Mutations in a minibinder against a TlpA family disulfide reductase

Our target was a TlpA family protein disulfide reductase from Microvirga.

Target sequence: MTFAMLLAIAPTLGCTPVSANELPERLQAHEAPRPVPAVAFKGQRDEDLTLASFRGRFVVLNIWATWCVPCRKEMPTLDRLQSRFDKKDVVVVALSLDRKGSEVVDKFFREIGVEHLVPYLDPSGRALRELGLVGLPGTLLIDRNGQEIGRLLGEADWSSQTMVEFIKAKAGAATQP

Starting minibinder sequence: SKLERIKRKVRRFERNKGQDPRARRKEFRRIFDEFMDLLQELKEEVGLDSRPFKAADKAFSEFLREA

Modelled complex:
């Protein structure tokens, strides 16, 4: 992968099956799980939630906004990622910074045909700061014990074969002693 | 402009890093709220590809990196 095969990533634009075996270089996969700060946010009906609400499930925590161009571009791939997993096992938490409530996010989801994602809101931007993210979009991979196993700053194809297999493996590996 | 007013607040915020932490968190939140309102307004009025939106988005990203 790292030698001459590093250049094989680019050929996937016409027929990408070989390069699909590589994760984006911007994905920071941690050598050991790291603690995650308590992150408070709102559900669609303004209910108080934290990451503890999802304990026992592998969480793909995505911080985004409807005015963020790369966020908008990747959102369909996050919806497709969610569709490949039972929410009991892997849940995509798309946490929006939008300040005008869930309606703005709901409208965008309808416009692009999102079917599987549920909007969550953090209009204060507190999660962004507490997670140490310096831009949008930012995505944390959180194991079933609530620990961060990796993060990615910027957009990605979350529905690529390589990404789906990585998450599948980590969601299973995270439950092993 | 609204963006230039926000940028002046950011410069003042950056100068006052030794200030009371509670006051800094409050000022950060005010600036953050102003950016959010401006970005949403520009998205609706002139669109995501517009020069005013891109300028505001760049300034917001810089603010996040420095805070």
């Amino acid at each position: 992968m790292t030698f001459a095969m590093l250049l094989a990533i680019a050929p996937t634009l016409g027929c990408t099956p070989v390069s699909a075996n590589e994760l984006p270089e911007r994905l920071q996969a941690h050598e050991a799980p790291r603690p995650v700060p308590a992150v408070a946010f709102k559900g669609q009906r303004d209910e108080d939630l934290t990451l503890a609400s999802f304990r026992g499930r592998f969480v793909v925590l995505n911080i985004w906004a409807t005015w963020c161009v790369p966020c908008r571009k990747e959102m369909p791939t996050l919806d497709r990622l969610q569709s490949r997993f039972d929410k009991k096992d892997v849940v995509v938490v798309a946490l929006s910074l939008d300040r005008k409530g869930s309606e703005v996010v709901d409208k965008f989801f309808r416009e692009i045909g999102v079917e599987h994602l549920v909007p969550y809101l953090d209009p204060s931007g507190r999660a962004l700061r507490e997670l140490g993210l310096v831009g949008l979009p930012g995505t944390l991979l959180i194991d079933r014990n609530g620990q961060e196993i990796g993060r990615l700053l910027g957009e990605a194809d979350w529905s690529s074969q390589t990404m789906v297999e990585f998450i599948k493996a980590k969601a299973g590996a995270a439950t092993q002693p | 402009s609204k963006l230039e007013r926000i940028k002046r607040k950011v410069r003042r915020f950056e100068r006052n890093k030794g200030q009371d932490p509670r006051a800094r968190r409050k000022e950060f939140r005010r600036i953050f709220d102003e950016f959010m309102d401006l970005l949403q307004e520009l998205k609706e009025e002139v669109g995501l590809d517009s020069r005013p939106f891109k300028a505001a988005d760049k300034a917001f990203s810089e603010f996040l990196r420095e805070a």

Every structure and outcome here came from computation, not from experiment.

We began with A67Q, in the loop at the binder's C-terminus, which left the predicted hold on the target looser. The alanine had no consistent target contact, and with glutamine the binder could not be placed reliably. The contacts did not explain the setback, and the starting sequence remained our working design.

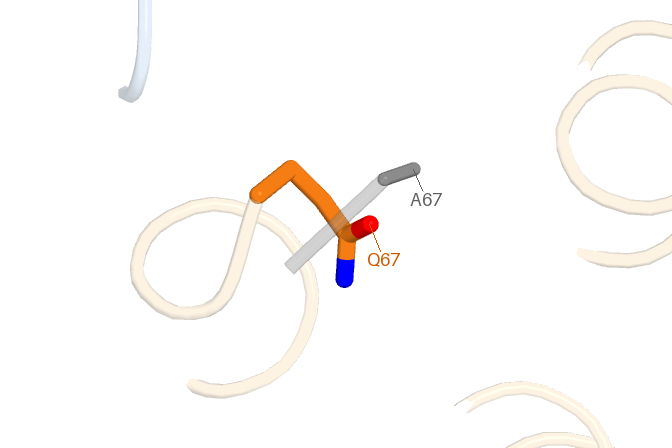
A67Q, with the old side chain gray and the new one orange; target residues are blue in these close-ups, but none lay near enough to draw here. Throughout, dashed lines are the polar contacts of just the one model drawn; the text follows the consensus of the predictions, so the two can differ.

Round two was D33E, in the binder's second helix, and its predicted interface was worse than the working design's. The aspartate had rested against target R99 and formed a salt bridge with it. Glutamate kept the charge and added one carbon, but gave no dependable bound structure. Conserving charge was apparently not enough in this sequence.

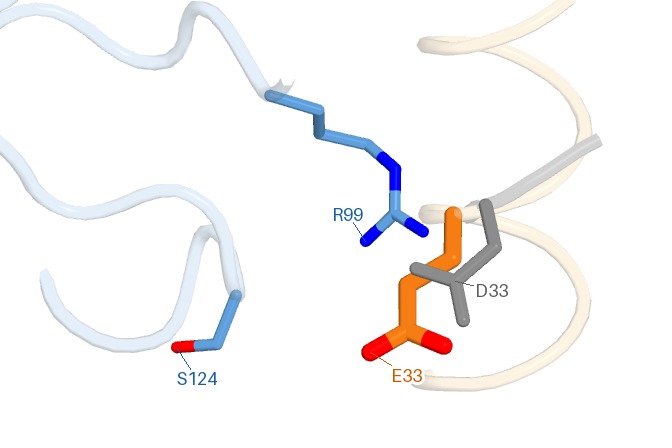
D33E on the binder, with target R99 and S124.

Engineered into the same helix, F32P loosened predicted binding. The phenylalanine had lain across target L97, S124 and G125, whereas the proline variant's placement was uncertain. Proline lacks the backbone NH that a helix uses for hydrogen bonding, so it may have distorted the helix as well as removing the ring.

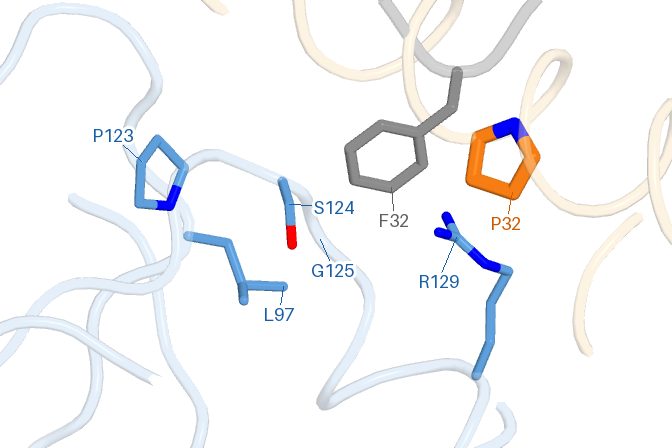
F32P, with target L97, P123, S124, G125 and R129.

Next came L48I, in the loop between the binder's second and third helices, which weakened the modelled grip. Leucine had nestled against target W67, V69 and R72. Isoleucine is the same size but branches nearer the backbone, so shape may have mattered, though there was no trustworthy complex to inspect.

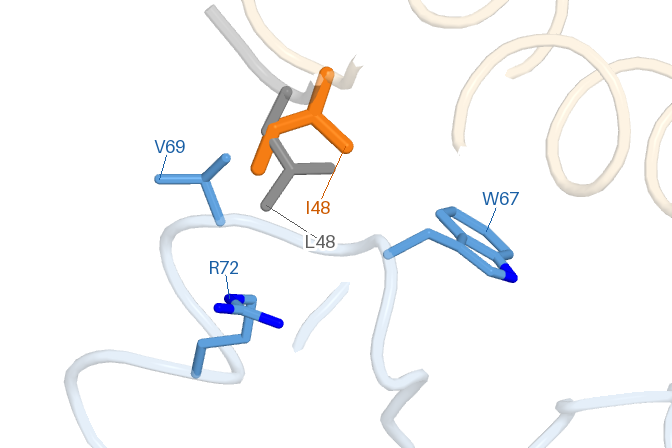
L48I, with target W67, V69 and R72.

In round five, R29D in the second helix gave a far better predicted interface than the working design's. The arginine had only grazed target S124, while the aspartate formed a salt bridge with target R129. Nearby, binder F32 traded its contact with target S124 for one with L128. This stretch of the target carries both R126 and R129, so a negative side chain plausibly suited it much better than another positive one. We carried R29D forward.

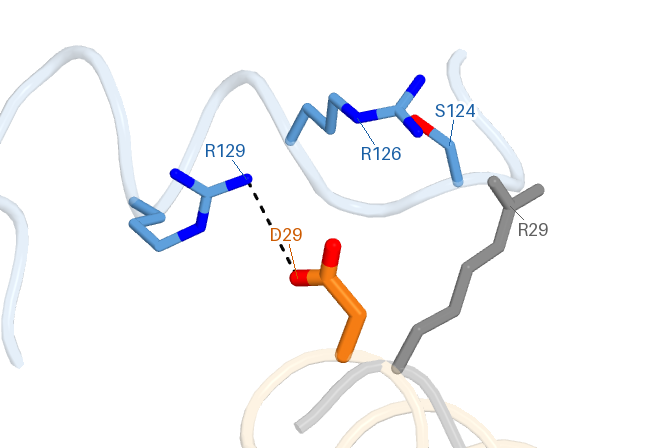
R29D, with target S124, R126 and R129.

Built into this new working design, the loop mutation L48M weakened computed binding. Methionine kept leucine's target partners, W67, V69 and R72, and also reached C68. Elsewhere, binder E44 gained a salt bridge with target K100, and binder L64 met target G135. These additions did not explain the decline, though holding a more flexible side chain in place may have carried a cost. Leucine stayed.

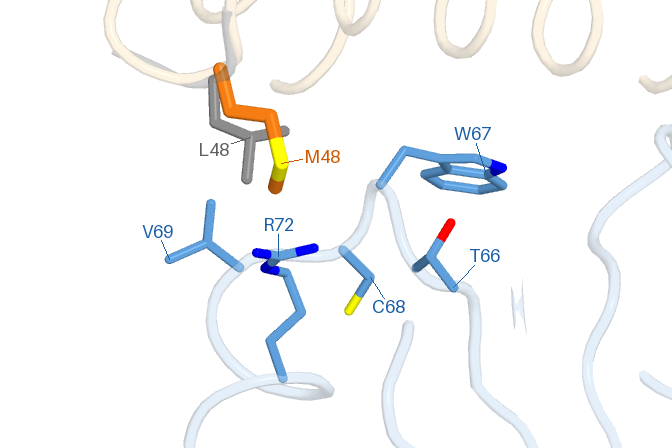
L48M, with target T66, W67, C68, V69 and R72.

Round seven returned to D33E, now alongside D29, and it left the predicted hold tighter. Glutamate still leaned on target R99, though without aspartate's salt bridge. Contacts were gained along the helix: binder F32 with target L97, binder M36 with target G125, and binder D37 with target R99. Perhaps the helix sat more snugly. The same mutation had fared worse before R29D, so its value depended on the surrounding sequence. D33E joined the working design.

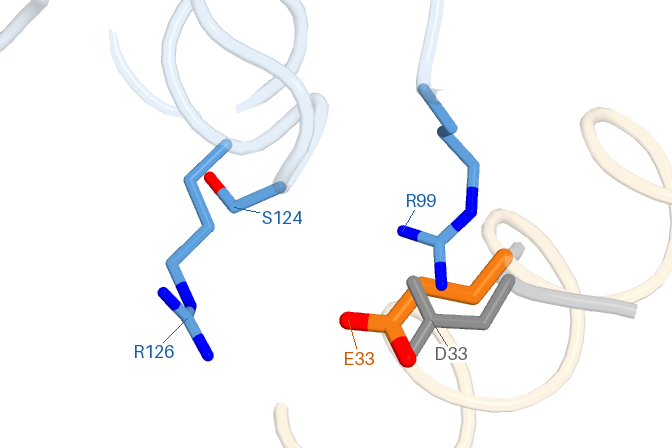
D33E in the binder carrying R29D, with target R99, S124 and R126.

With L39Y, farther along the second helix, the computed interface was far worse. Leucine had sat against target W67, and with tyrosine no convincing binding arrangement emerged. A larger, rigid ring tipped with a hydroxyl may simply not have fitted beside that tryptophan.

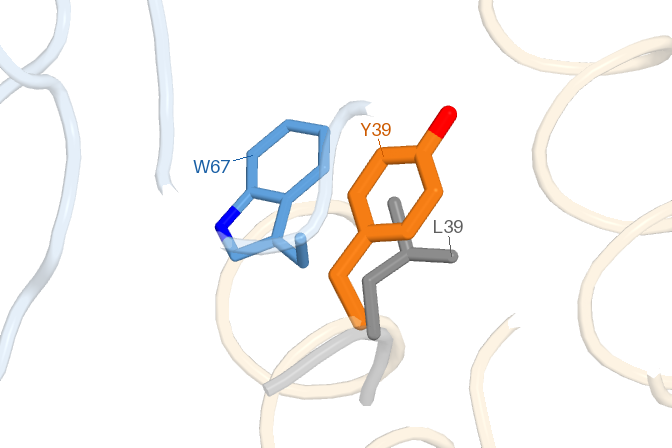
L39Y, with target W67.

Introduced into the binder's third helix, L64K sharply loosened predicted binding. Leucine had touched the target's hydrophobic L128 and V134. Lysine kept V134 and reached G135, but lost L128. Bringing a charged group onto a greasy patch probably cost it favorable contact with water, with no opposite charge to compensate.

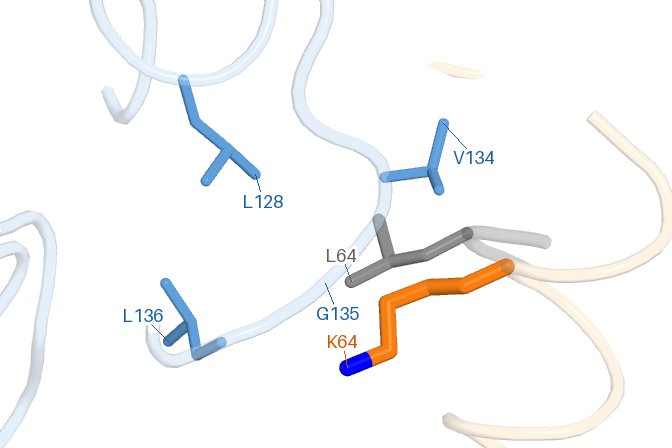
L64K, with target L128, V134, G135 and L136.

Round ten, F32L in the second helix, made the modelled hold firmer. Phenylalanine had contacted target L97, G125 and L128. Leucine retained only G125, while binder L64 picked up target G135. The contacts alone did not account for the gain. Possibly a smaller hydrophobic side chain sat more comfortably against the glycine while, unlike proline, preserving the helix. We kept F32L.

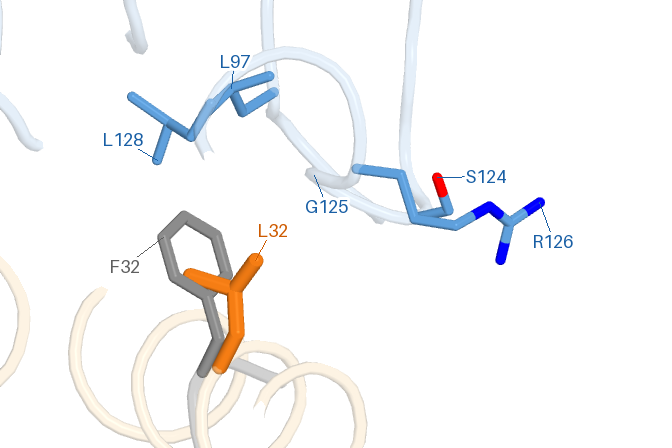
F32L, with target L97, S124, G125, R126 and L128.

Next door, E33Q gave a predicted interface about equal to the working design's. Glutamine stayed against target R99, as glutamate had, and added a hydrogen bond to the backbone of target S124. Either the charge mattered little by this stage or the new bond offset its loss. The working design retained E33.

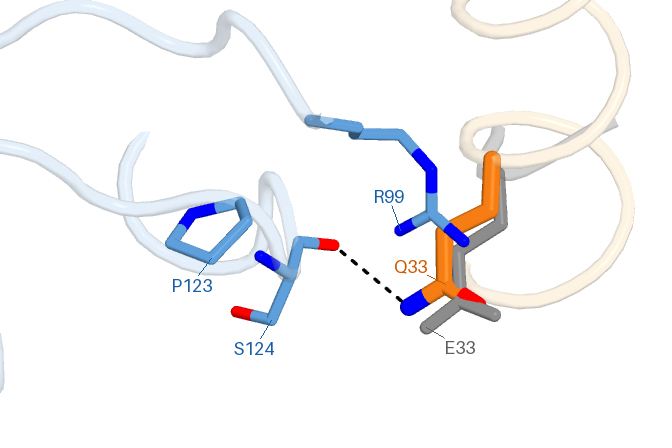
E33Q, with target R99, P123 and S124.

Placed in the third helix, R65I roughly preserved computed binding. Arginine had merely brushed target V134, and isoleucine did the same. So marginal a contact would fit a position with little preference between charged and hydrophobic side chains. We did not keep the mutation.

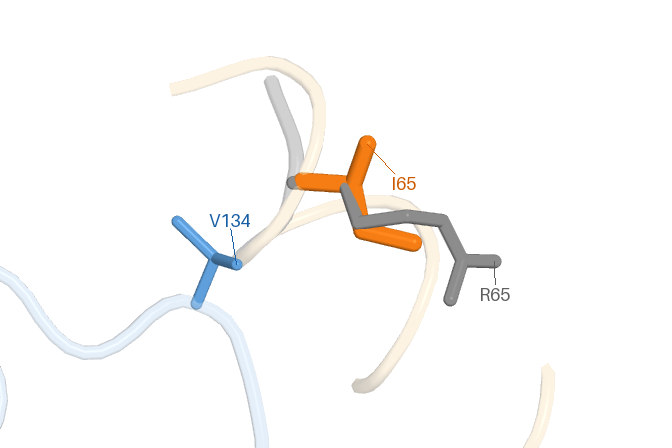
R65I, with target V134.

Round thirteen, Q40N in the second helix, left the expected hold much as it was. Glutamine had contacted target W67 and K100 and hydrogen-bonded to the backbone of target R99. The shorter asparagine kept only W67. Meanwhile, binder K43 exchanged its packing against target T66 for a hydrogen bond to it, and no longer sat near the like charge of target R72. Losses and gains may have cancelled, and Q40 stayed.

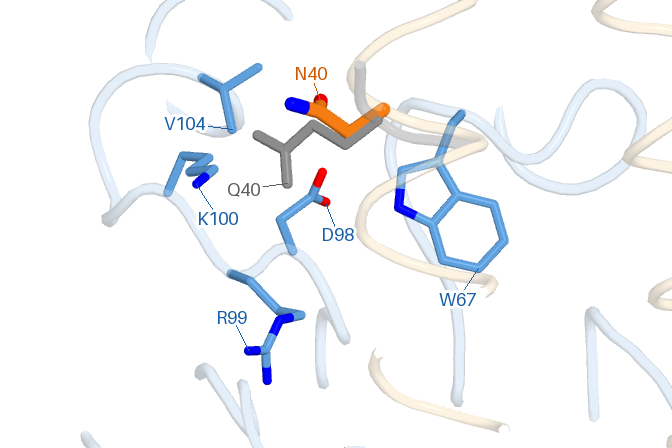
Q40N, with target W67, D98, R99, K100 and V104.

For L48E, back in the binder's loop, the predicted interface was worse than the working design's. Glutamate made a salt bridge with target R72 and still touched V69, but gave up leucine's packing against W67 and R72. The charge pair apparently could not replace that fit. Together with isoleucine and methionine, this suggested a site suited to leucine's particular shape.

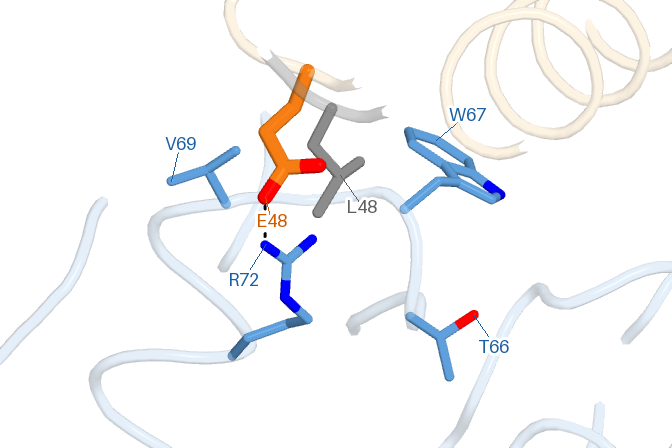
L48E, with target T66, W67, V69 and R72.

Engineered into the end of the third helix, E66L left modelled binding essentially unchanged. Neither glutamate nor leucine made lasting contact with the target, which probably explained why removing a charge mattered so little. The mutation was set aside.

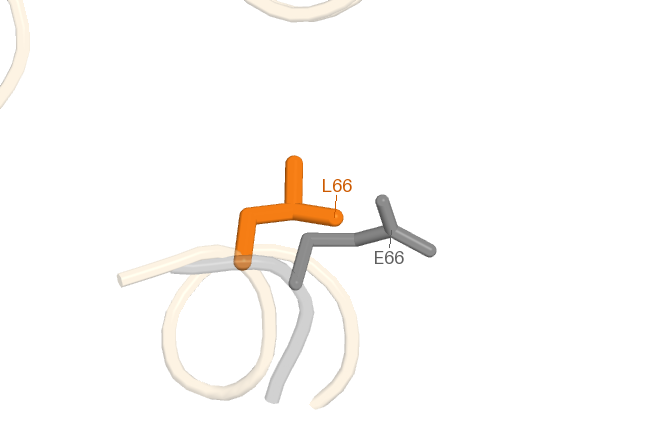
E66L, with no target residue near enough to draw.

In round sixteen, R65L in that same helix left the predicted grip about the same. Leucine settled against target V134, which arginine had only skimmed. The hydrophobic pairing was chemically reasonable, but seemingly too peripheral to matter, and R65 remained.

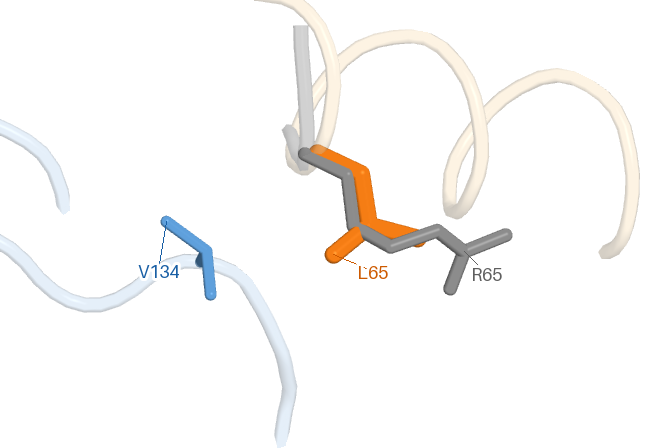
R65L, with target V134.

The best design overall was therefore R29D/F32L/D33E. It was predicted to bind far better than the starting sequence, and its interface was modelled with confidence.

Final sequence: SKLERIKRKVRRFERNKGQDPRARRKEFDRILEEFMDLLQELKEEVGLDSRPFKAADKAFSEFLREA

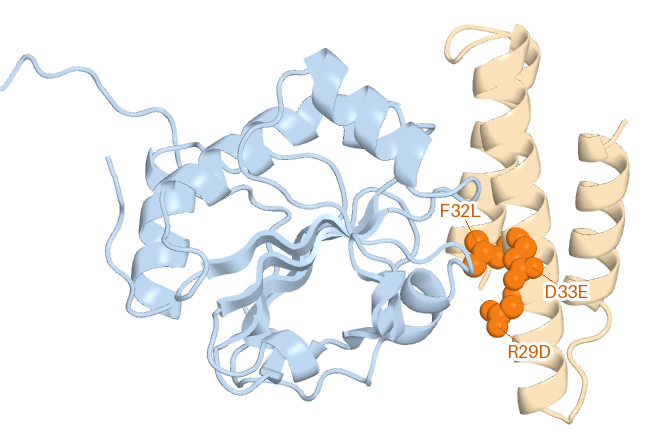
The whole final complex, with the target pale blue, the binder pale orange and the side chains of R29D/F32L/D33E as orange spheres.

So what did this target want from a binder? The predictions favored acidic side chains facing its arginines, above all aspartate at binder position 29 opposite target R129, with binder D37 also pairing with target R99. At position 32 they favored leucine over phenylalanine against target G125. At position 33, beside target R99, glutamate beat aspartate only once D29 was present, and glutamine later served about as well.

The hydrophobic side of the interface centered on target W67, surrounded by binder M36, L39, L48, F53 and F60, while binder L64 covered target L128, V134 and G135. The predictions preferred leucine to every replacement tried at 39, 48 and 64; binder positions 36, 37, 53 and 60 were never varied. Positions 40, 65 and 66 tolerated the mutations tried without benefiting. What the predictions advised against was arginine at 29, proline at 32, tyrosine at 39, a change of shape or charge at 48, lysine at 64 and, for reasons the contacts left open, glutamine at the binder's C-terminus.